Engineer: The target is an S-protein homolog from Eucalyptus: MGKVTVLINNRLGGDAILRVHCKSKNNDLGVHDIKESWSFSFTPKFFGGTLFFCSFSWPGRFEWFDIYKEKRDVRFCEQCIWKISPKGPCRLSDSAEFDVCYPWNPKPPM

The starting nanobody, numbered sequentially, is: EVQLVESGGGVVQPGGSLRLSCVASRITYPLKNVAWYRQTPGNQRDWLATIVKSSLTFYADSVKGRFTVSRDNAKNTVYLQMNSLRPEDTALYYCRDNKLKYWGQGTLVTVSS

The predicted pose of the binder on its target:
């Protein structure tokens, strides 16, 4: 298992700034206001099942998504490149298209 | 089998520029996703930039605004143009296609006065 990079690309449209706050069990990556893109890297844990969960916000919207989930992602990307649009996150696949799309996470009770 | 071969490394002064090349070892078919990485001794490889198809590009924050990835499909070649080079850019540079599992030998870039 090599180093993984997650890139979040802002595709909200217009001049909207995407505010992202990502955390894992052991790391809080802080708040980032993204005009174009932002990336971070990590080495997946051998037995821990790495998870990065994030909030995504822009004017009038607040959403959640697990931007990296080892069970879902480790076999599919070492550079996990996401386009974030209002309809949801889509990831780059081996076909060179952003065709792996998910709905936003339901808003759980905290 | 198709492998990517890196070239164009060398010694350059701080503030200088260098263009790296990434070519396929065989004339099979066009590359789709090609990514550039670099590695210093004792560290894992760091992703720098990716080009998808002919013109869609993505950059790590550490190189945005200084590095540009591009391709020439007629030559089946991907380039990394590196500007405003700094001593911390000194590393062994690799390219990789997402369909190929092997690393090339890399090309060494040294930024020093």

Analyst: All structures and binding outcomes here are computed predictions, untested by experiment.

Engineer: Would you expect F58V to loosen the binder's hold?

Analyst: Yes, the predicted hold loosens. Phe58, in the binder's CDR2, rests against target Leu7, Asn9, Ile81 and Phe98. Valine keeps only Leu7, probably being too small to span this largely hydrophobic patch, although binder Leu56 now leans on Phe98.

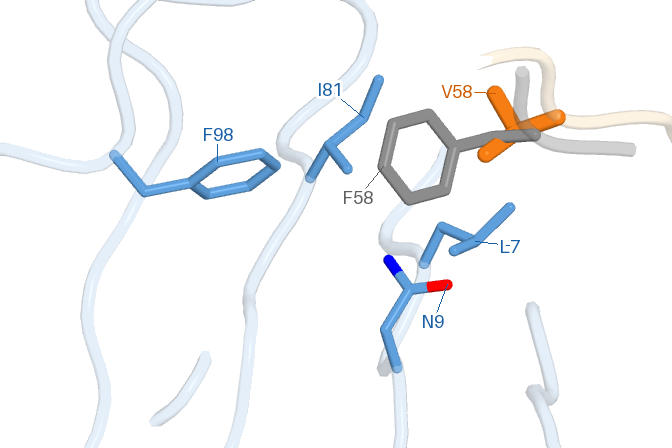
F58V beside target Leu7, Asn9, Ile81 and Phe98, with the old side chain gray, the new orange and target residues blue. Throughout, dashed lines are the polar contacts of just the one model drawn; the text follows the consensus of the predictions, so the two can differ.

Engineer: Is the effect of N33D/L56R/N98W on affinity positive, negative or null?

Analyst: Strongly negative, as modelled. Originally, binder Asn33 grazes target Leu92, Ser93 and Ala96, Leu56 brushes target Phe98, and Asn98 hydrogen-bonds to target Asp94. The mutant cannot be placed reliably, and no single mutation can be blamed.

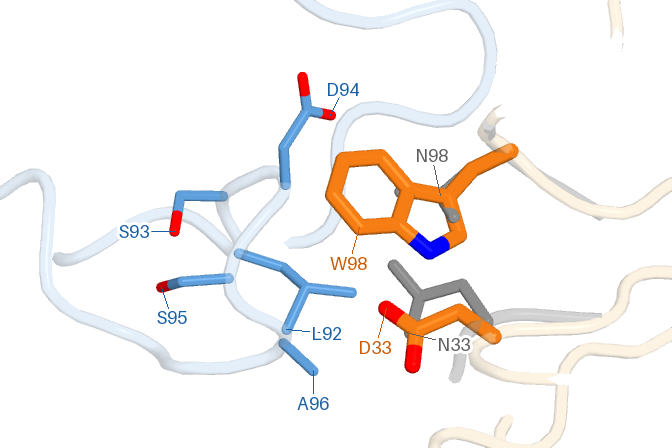
N98W and N33D overlaid on the earlier pose, near target Leu92 through Ala96.

Engineer: Is L56E bad news for binding?

Analyst: No, good news: predicted binding rises. In CDR2, leucine's faint contact with target Phe98 gives way to salt bridges with target Arg11 and Lys83. That charge pairing apparently outweighs losing binder Val52's contact with target Ala96 and binder Asn98's hydrogen bond to target Asp94. This becomes the working design.

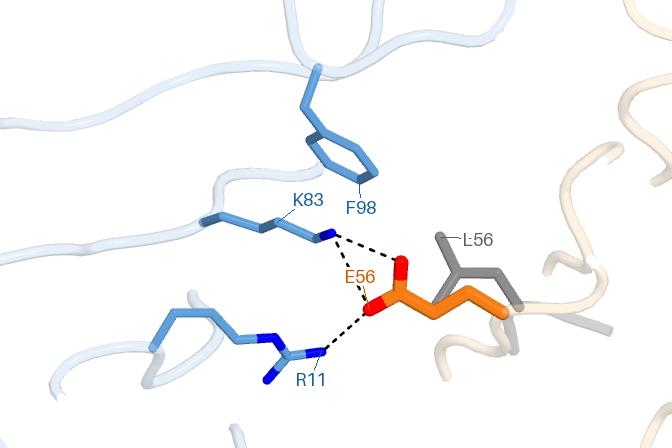
L56E with target Arg11, Lys83 and Phe98.

Engineer: Does the T28G/E56L/L100I mutant lose affinity?

Analyst: Yes, computed affinity falls. Restoring Leu56 removes both salt bridges, and binder Asn33 slips off target Ala96. Binder positions 28 and 100 make no lasting contact before or after, so the reversal at 56 is the likeliest cause.

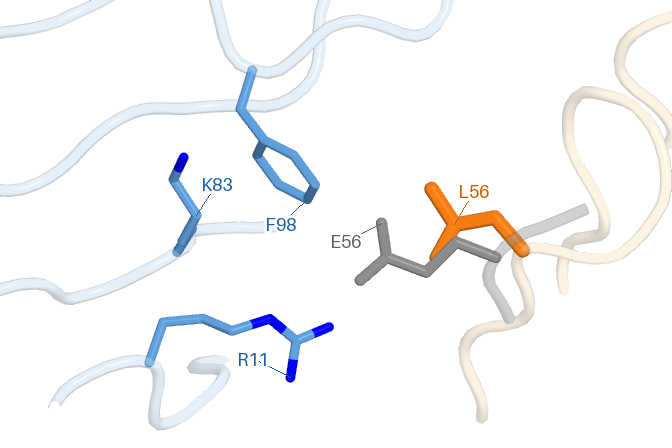
E56L with target Arg11, Lys83 and Phe98.

Engineer: Would you expect F58Q to loosen the hold?

Analyst: Yes, the prediction is a far looser hold. In the working design, Phe58 covers target Leu7, Asn9, Ile81, Lys83 and Phe98. With glutamine, no dependable binding arrangement emerges. A flexible polar amide is probably a poor substitute for the broad, nonpolar ring.

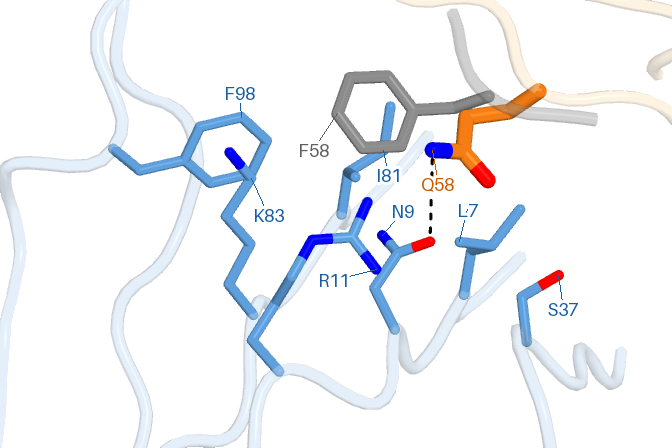
F58Q among target residues including Leu7, Asn9, Ile81, Lys83 and Phe98.

Engineer: Is the effect of S54T positive, negative or null?

Analyst: Essentially null in the predictions. Neither serine nor threonine at this CDR2 position steadily touches the target, so the extra methyl seems to have little to act on. Ser54 stays.

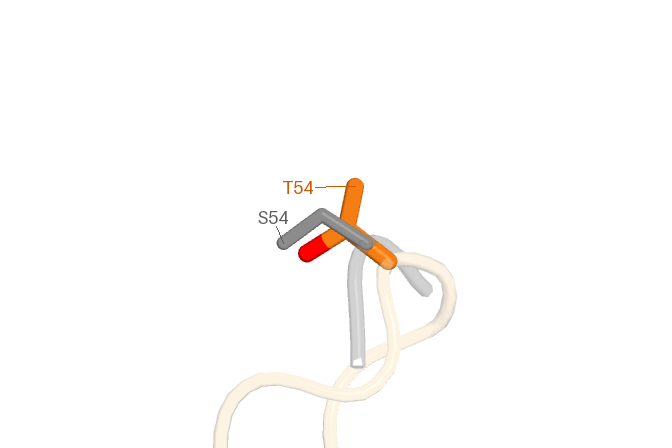
S54T, with no target residue near enough to draw.

Engineer: Is T50N/E56W/K99N bad news for binding?

Analyst: Yes, modelled binding suffers. Trp56 lies against target Phe98 but forfeits the salt bridges. Where binder Thr50 sits against target Ile81, asparagine only skims it and Gln79. Binder position 99 keeps its hydrogen bond to target Asp94's backbone. The lost charge pairing plausibly matters, but other contacts change too, and the mutations aren't separated.

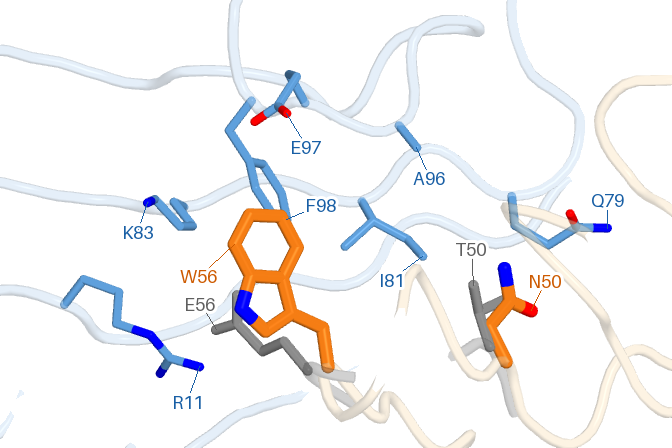
E56W and T50N with target residues including Arg11, Gln79, Ile81, Lys83 and Phe98.

Engineer: Does the N98K mutant lose affinity?

Analyst: No, predicted affinity is roughly preserved. Asn98, in CDR3, hydrogen-bonds to target Asp94's backbone. Lysine instead forms a salt bridge with Asp94 and a hydrogen bond to target Phe76's backbone. Binder Thr50 loses its packing with target Ile81, which may offset the gains. The mutation isn't kept.

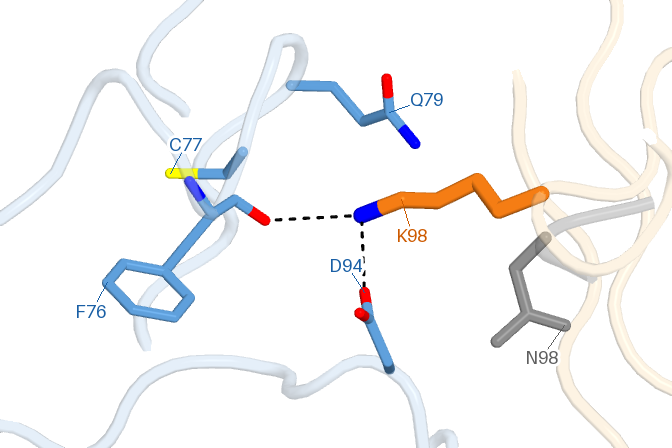
N98K with target Phe76, Cys77, Gln79 and Asp94.

Engineer: Would you expect K99Y to loosen the hold?

Analyst: No, the expected hold is about unchanged. Lysine and tyrosine at this CDR3 position both hydrogen-bond to target Asp94's backbone, as asparagine does, suggesting that side-chain identity matters little to that bond. Lys99 stays.

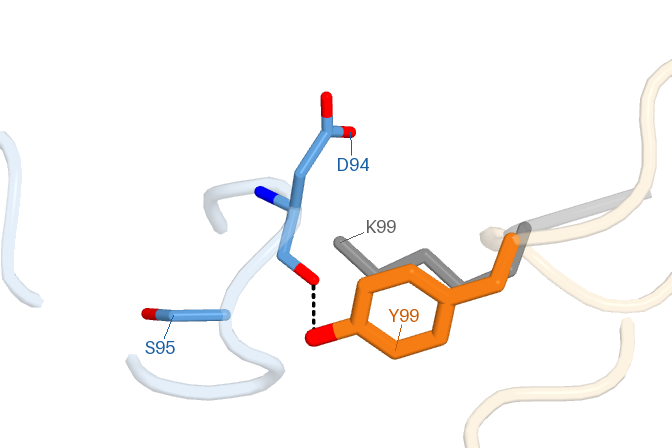
K99Y with target Asp94 and Ser95.

Engineer: Is the effect of V52Y/F58W/Y59L positive, negative or null?

Analyst: The computed effect is strongly negative. In CDR2, Tyr52 reaches target Ala96 as well as Leu92, Trp58 keeps phenylalanine's partners except target Lys83, and position 59 still just brushes target Leu7. But the binder shifts, separating its Glu56 from target Arg11, its Thr50 from Ile81 and its Asn33 from Ala96. The larger rings may displace it, though neither is isolated here.

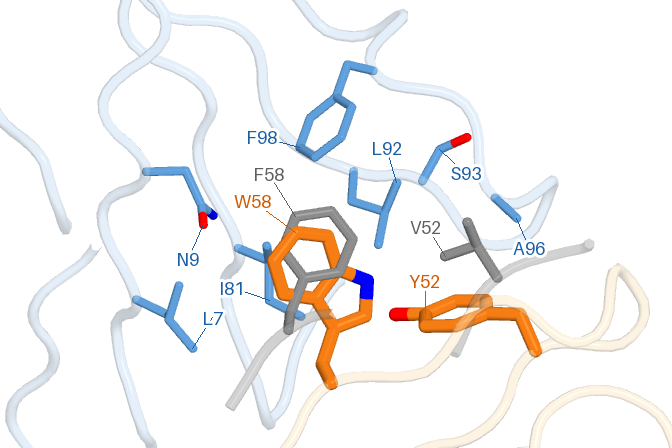
F58W and V52Y with target residues including Leu7, Ile81, Leu92, Ala96 and Phe98.

Engineer: Is V52F bad news for binding?

Analyst: Yes, predicted binding suffers badly. Binder Val52 nestles against target Leu92, whereas the phenylalanine mutant finds no convincing fit. Together with the tyrosine-containing mutant, this suggests too little room for an aromatic ring.

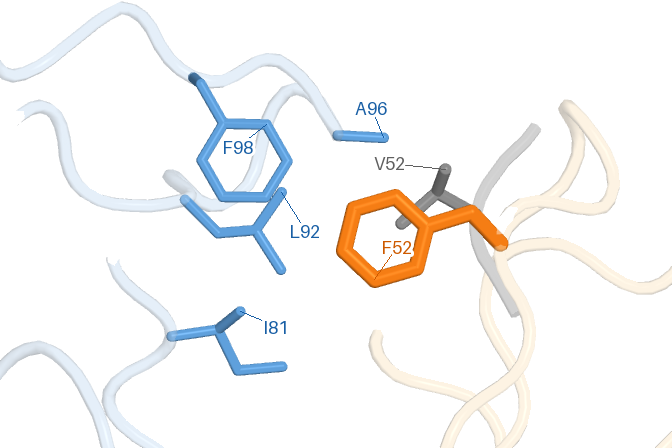
V52F with target Ile81, Leu92, Ala96 and Phe98.

Engineer: Does the K32R mutant lose affinity?

Analyst: No, modelled affinity stays about level. Lys32, in CDR1, has no persistent target contact in the working design, and arginine only grazes target Asp94. A new hydrogen bond between binder Lys64 and target Ser37 brings no clear benefit. Lys32 stays.

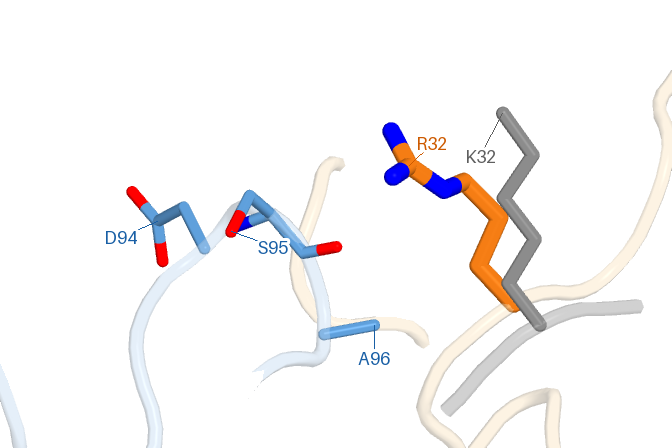
K32R with target Asp94, Ser95 and Ala96.

Engineer: Would you expect F58A to loosen the hold?

Analyst: Yes, it is predicted to loosen greatly. The ring spanning target Leu7, Asn9, Ile81, Lys83 and Phe98 is gone, and the binder's placement becomes uncertain. A lone methyl presumably covers even less of that patch than valine does.

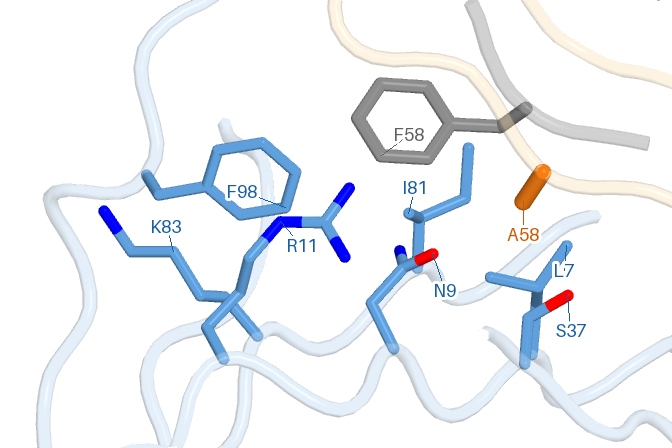
F58A among target residues including Leu7, Asn9, Ile81, Lys83 and Phe98.

Engineer: Is the effect of T50S positive, negative or null?

Analyst: About null, as computed. Without threonine's methyl, this CDR2 residue scarcely reaches target Ile81. New contacts from binder Tyr37, Gln44 and Lys53 to target Gln79, Lys3 and Glu97, respectively, may compensate. The working design still carries only L56E.

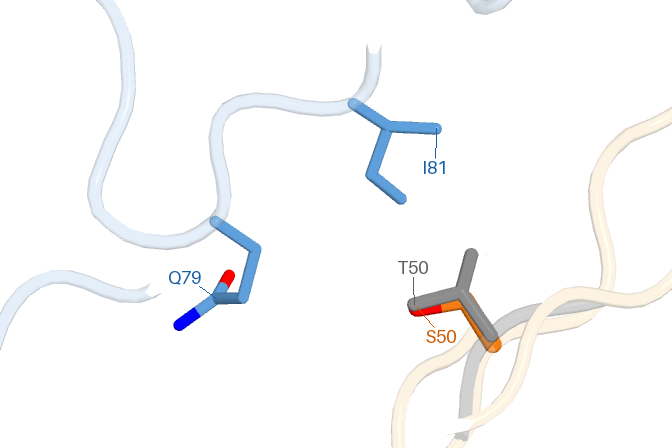
T50S with target Gln79 and Ile81.

Engineer: Is P30R/L31I/N98M bad news for binding?

Analyst: No, predicted binding improves. Binder position 98 trades its hydrogen bond to target Asp94's backbone for methionine's nonpolar contact with target Leu92. Binder Asp46 and Val52 also gain packing against target Lys3 and Ala96, respectively. Better packing may explain it, but CDR1 positions 30 and 31, though without steady target contacts, could contribute through loop shape. All three mutations join the working design.

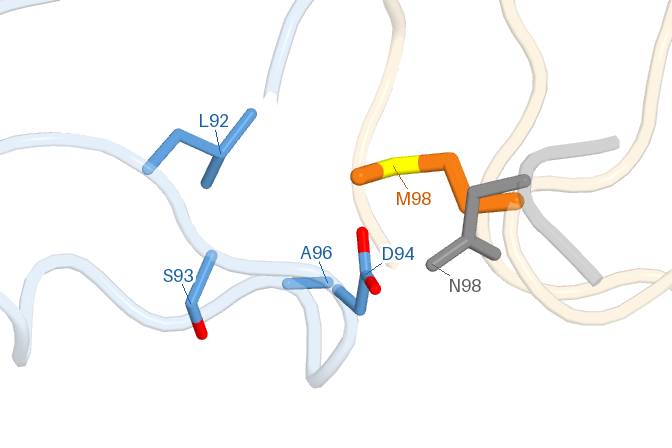
N98M with target Leu92, Ser93, Asp94 and Ala96.

Engineer: Does the V52I mutant lose affinity?

Analyst: No, it gains predicted affinity. Isoleucine keeps valine's contacts with target Leu92 and Ala96, while neighboring binder Lys53 gains a hydrogen bond to target Ser95's backbone and settles against Ala96. One extra carbon seems to improve the fit without a ring's bulk. V52I is kept.

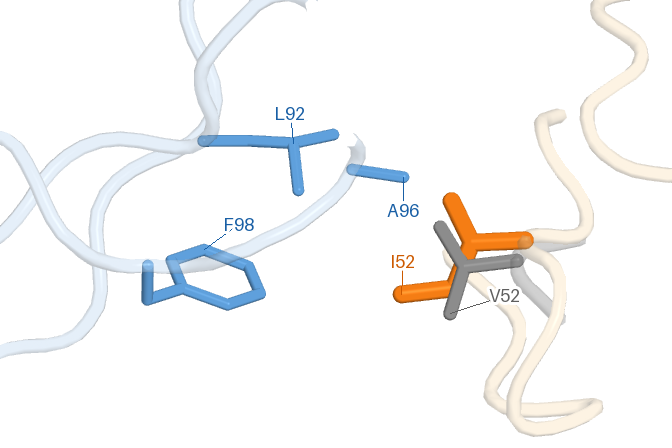
V52I with target Leu92, Ala96 and Phe98.

Engineer: Which design is best overall?

Analyst: The one carrying P30R/L31I/V52I/L56E/N98M, which has a confidently modelled interface and is predicted to bind far better than the start: EVQLVESGGGVVQPGGSLRLSCVASRITYRIKNVAWYRQTPGNQRDWLATIIKSSETFYADSVKGRFTVSRDNAKNTVYLQMNSLRPEDTALYYCRDMKLKYWGQGTLVTVSS

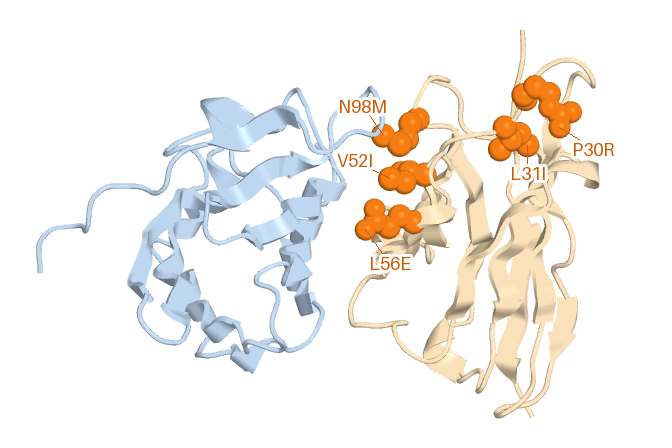
The whole final complex, with the target pale blue, the binder pale orange and side chains that differ from the start as orange spheres.

Engineer: What does this target want from a binder?

Analyst: The predictions favor a CDR2 matched in size and charge. That means phenylalanine at 58 over target Leu7, Ile81 and Phe98, glutamate at 56 beside target Arg11 and Lys83, and a branched aliphatic residue at 52, preferably isoleucine, against target Leu92 and Ala96.

Around these, binder Trp47 covers target Thr5, Leu7, Gln79 and Ile81, and binder Asp46, Lys53 and Arg96 pair with target Lys3, Glu97 and Glu78, respectively. Framework Gln44, Asp61 and Lys64 add hydrogen bonds. None of these supporting residues is varied, so their importance is inferred from contacts alone.

Binder position 50 accepts threonine or serine, and 32, 54 and 99 tolerate the single mutations tried. Met98 is favored only as part of its trio, and its contact with target Leu92 is not evident in the final complex. Above all, the predictions favor avoiding small or polar residues at 58, aromatic rings at 52 and loss of the negative charge at 56.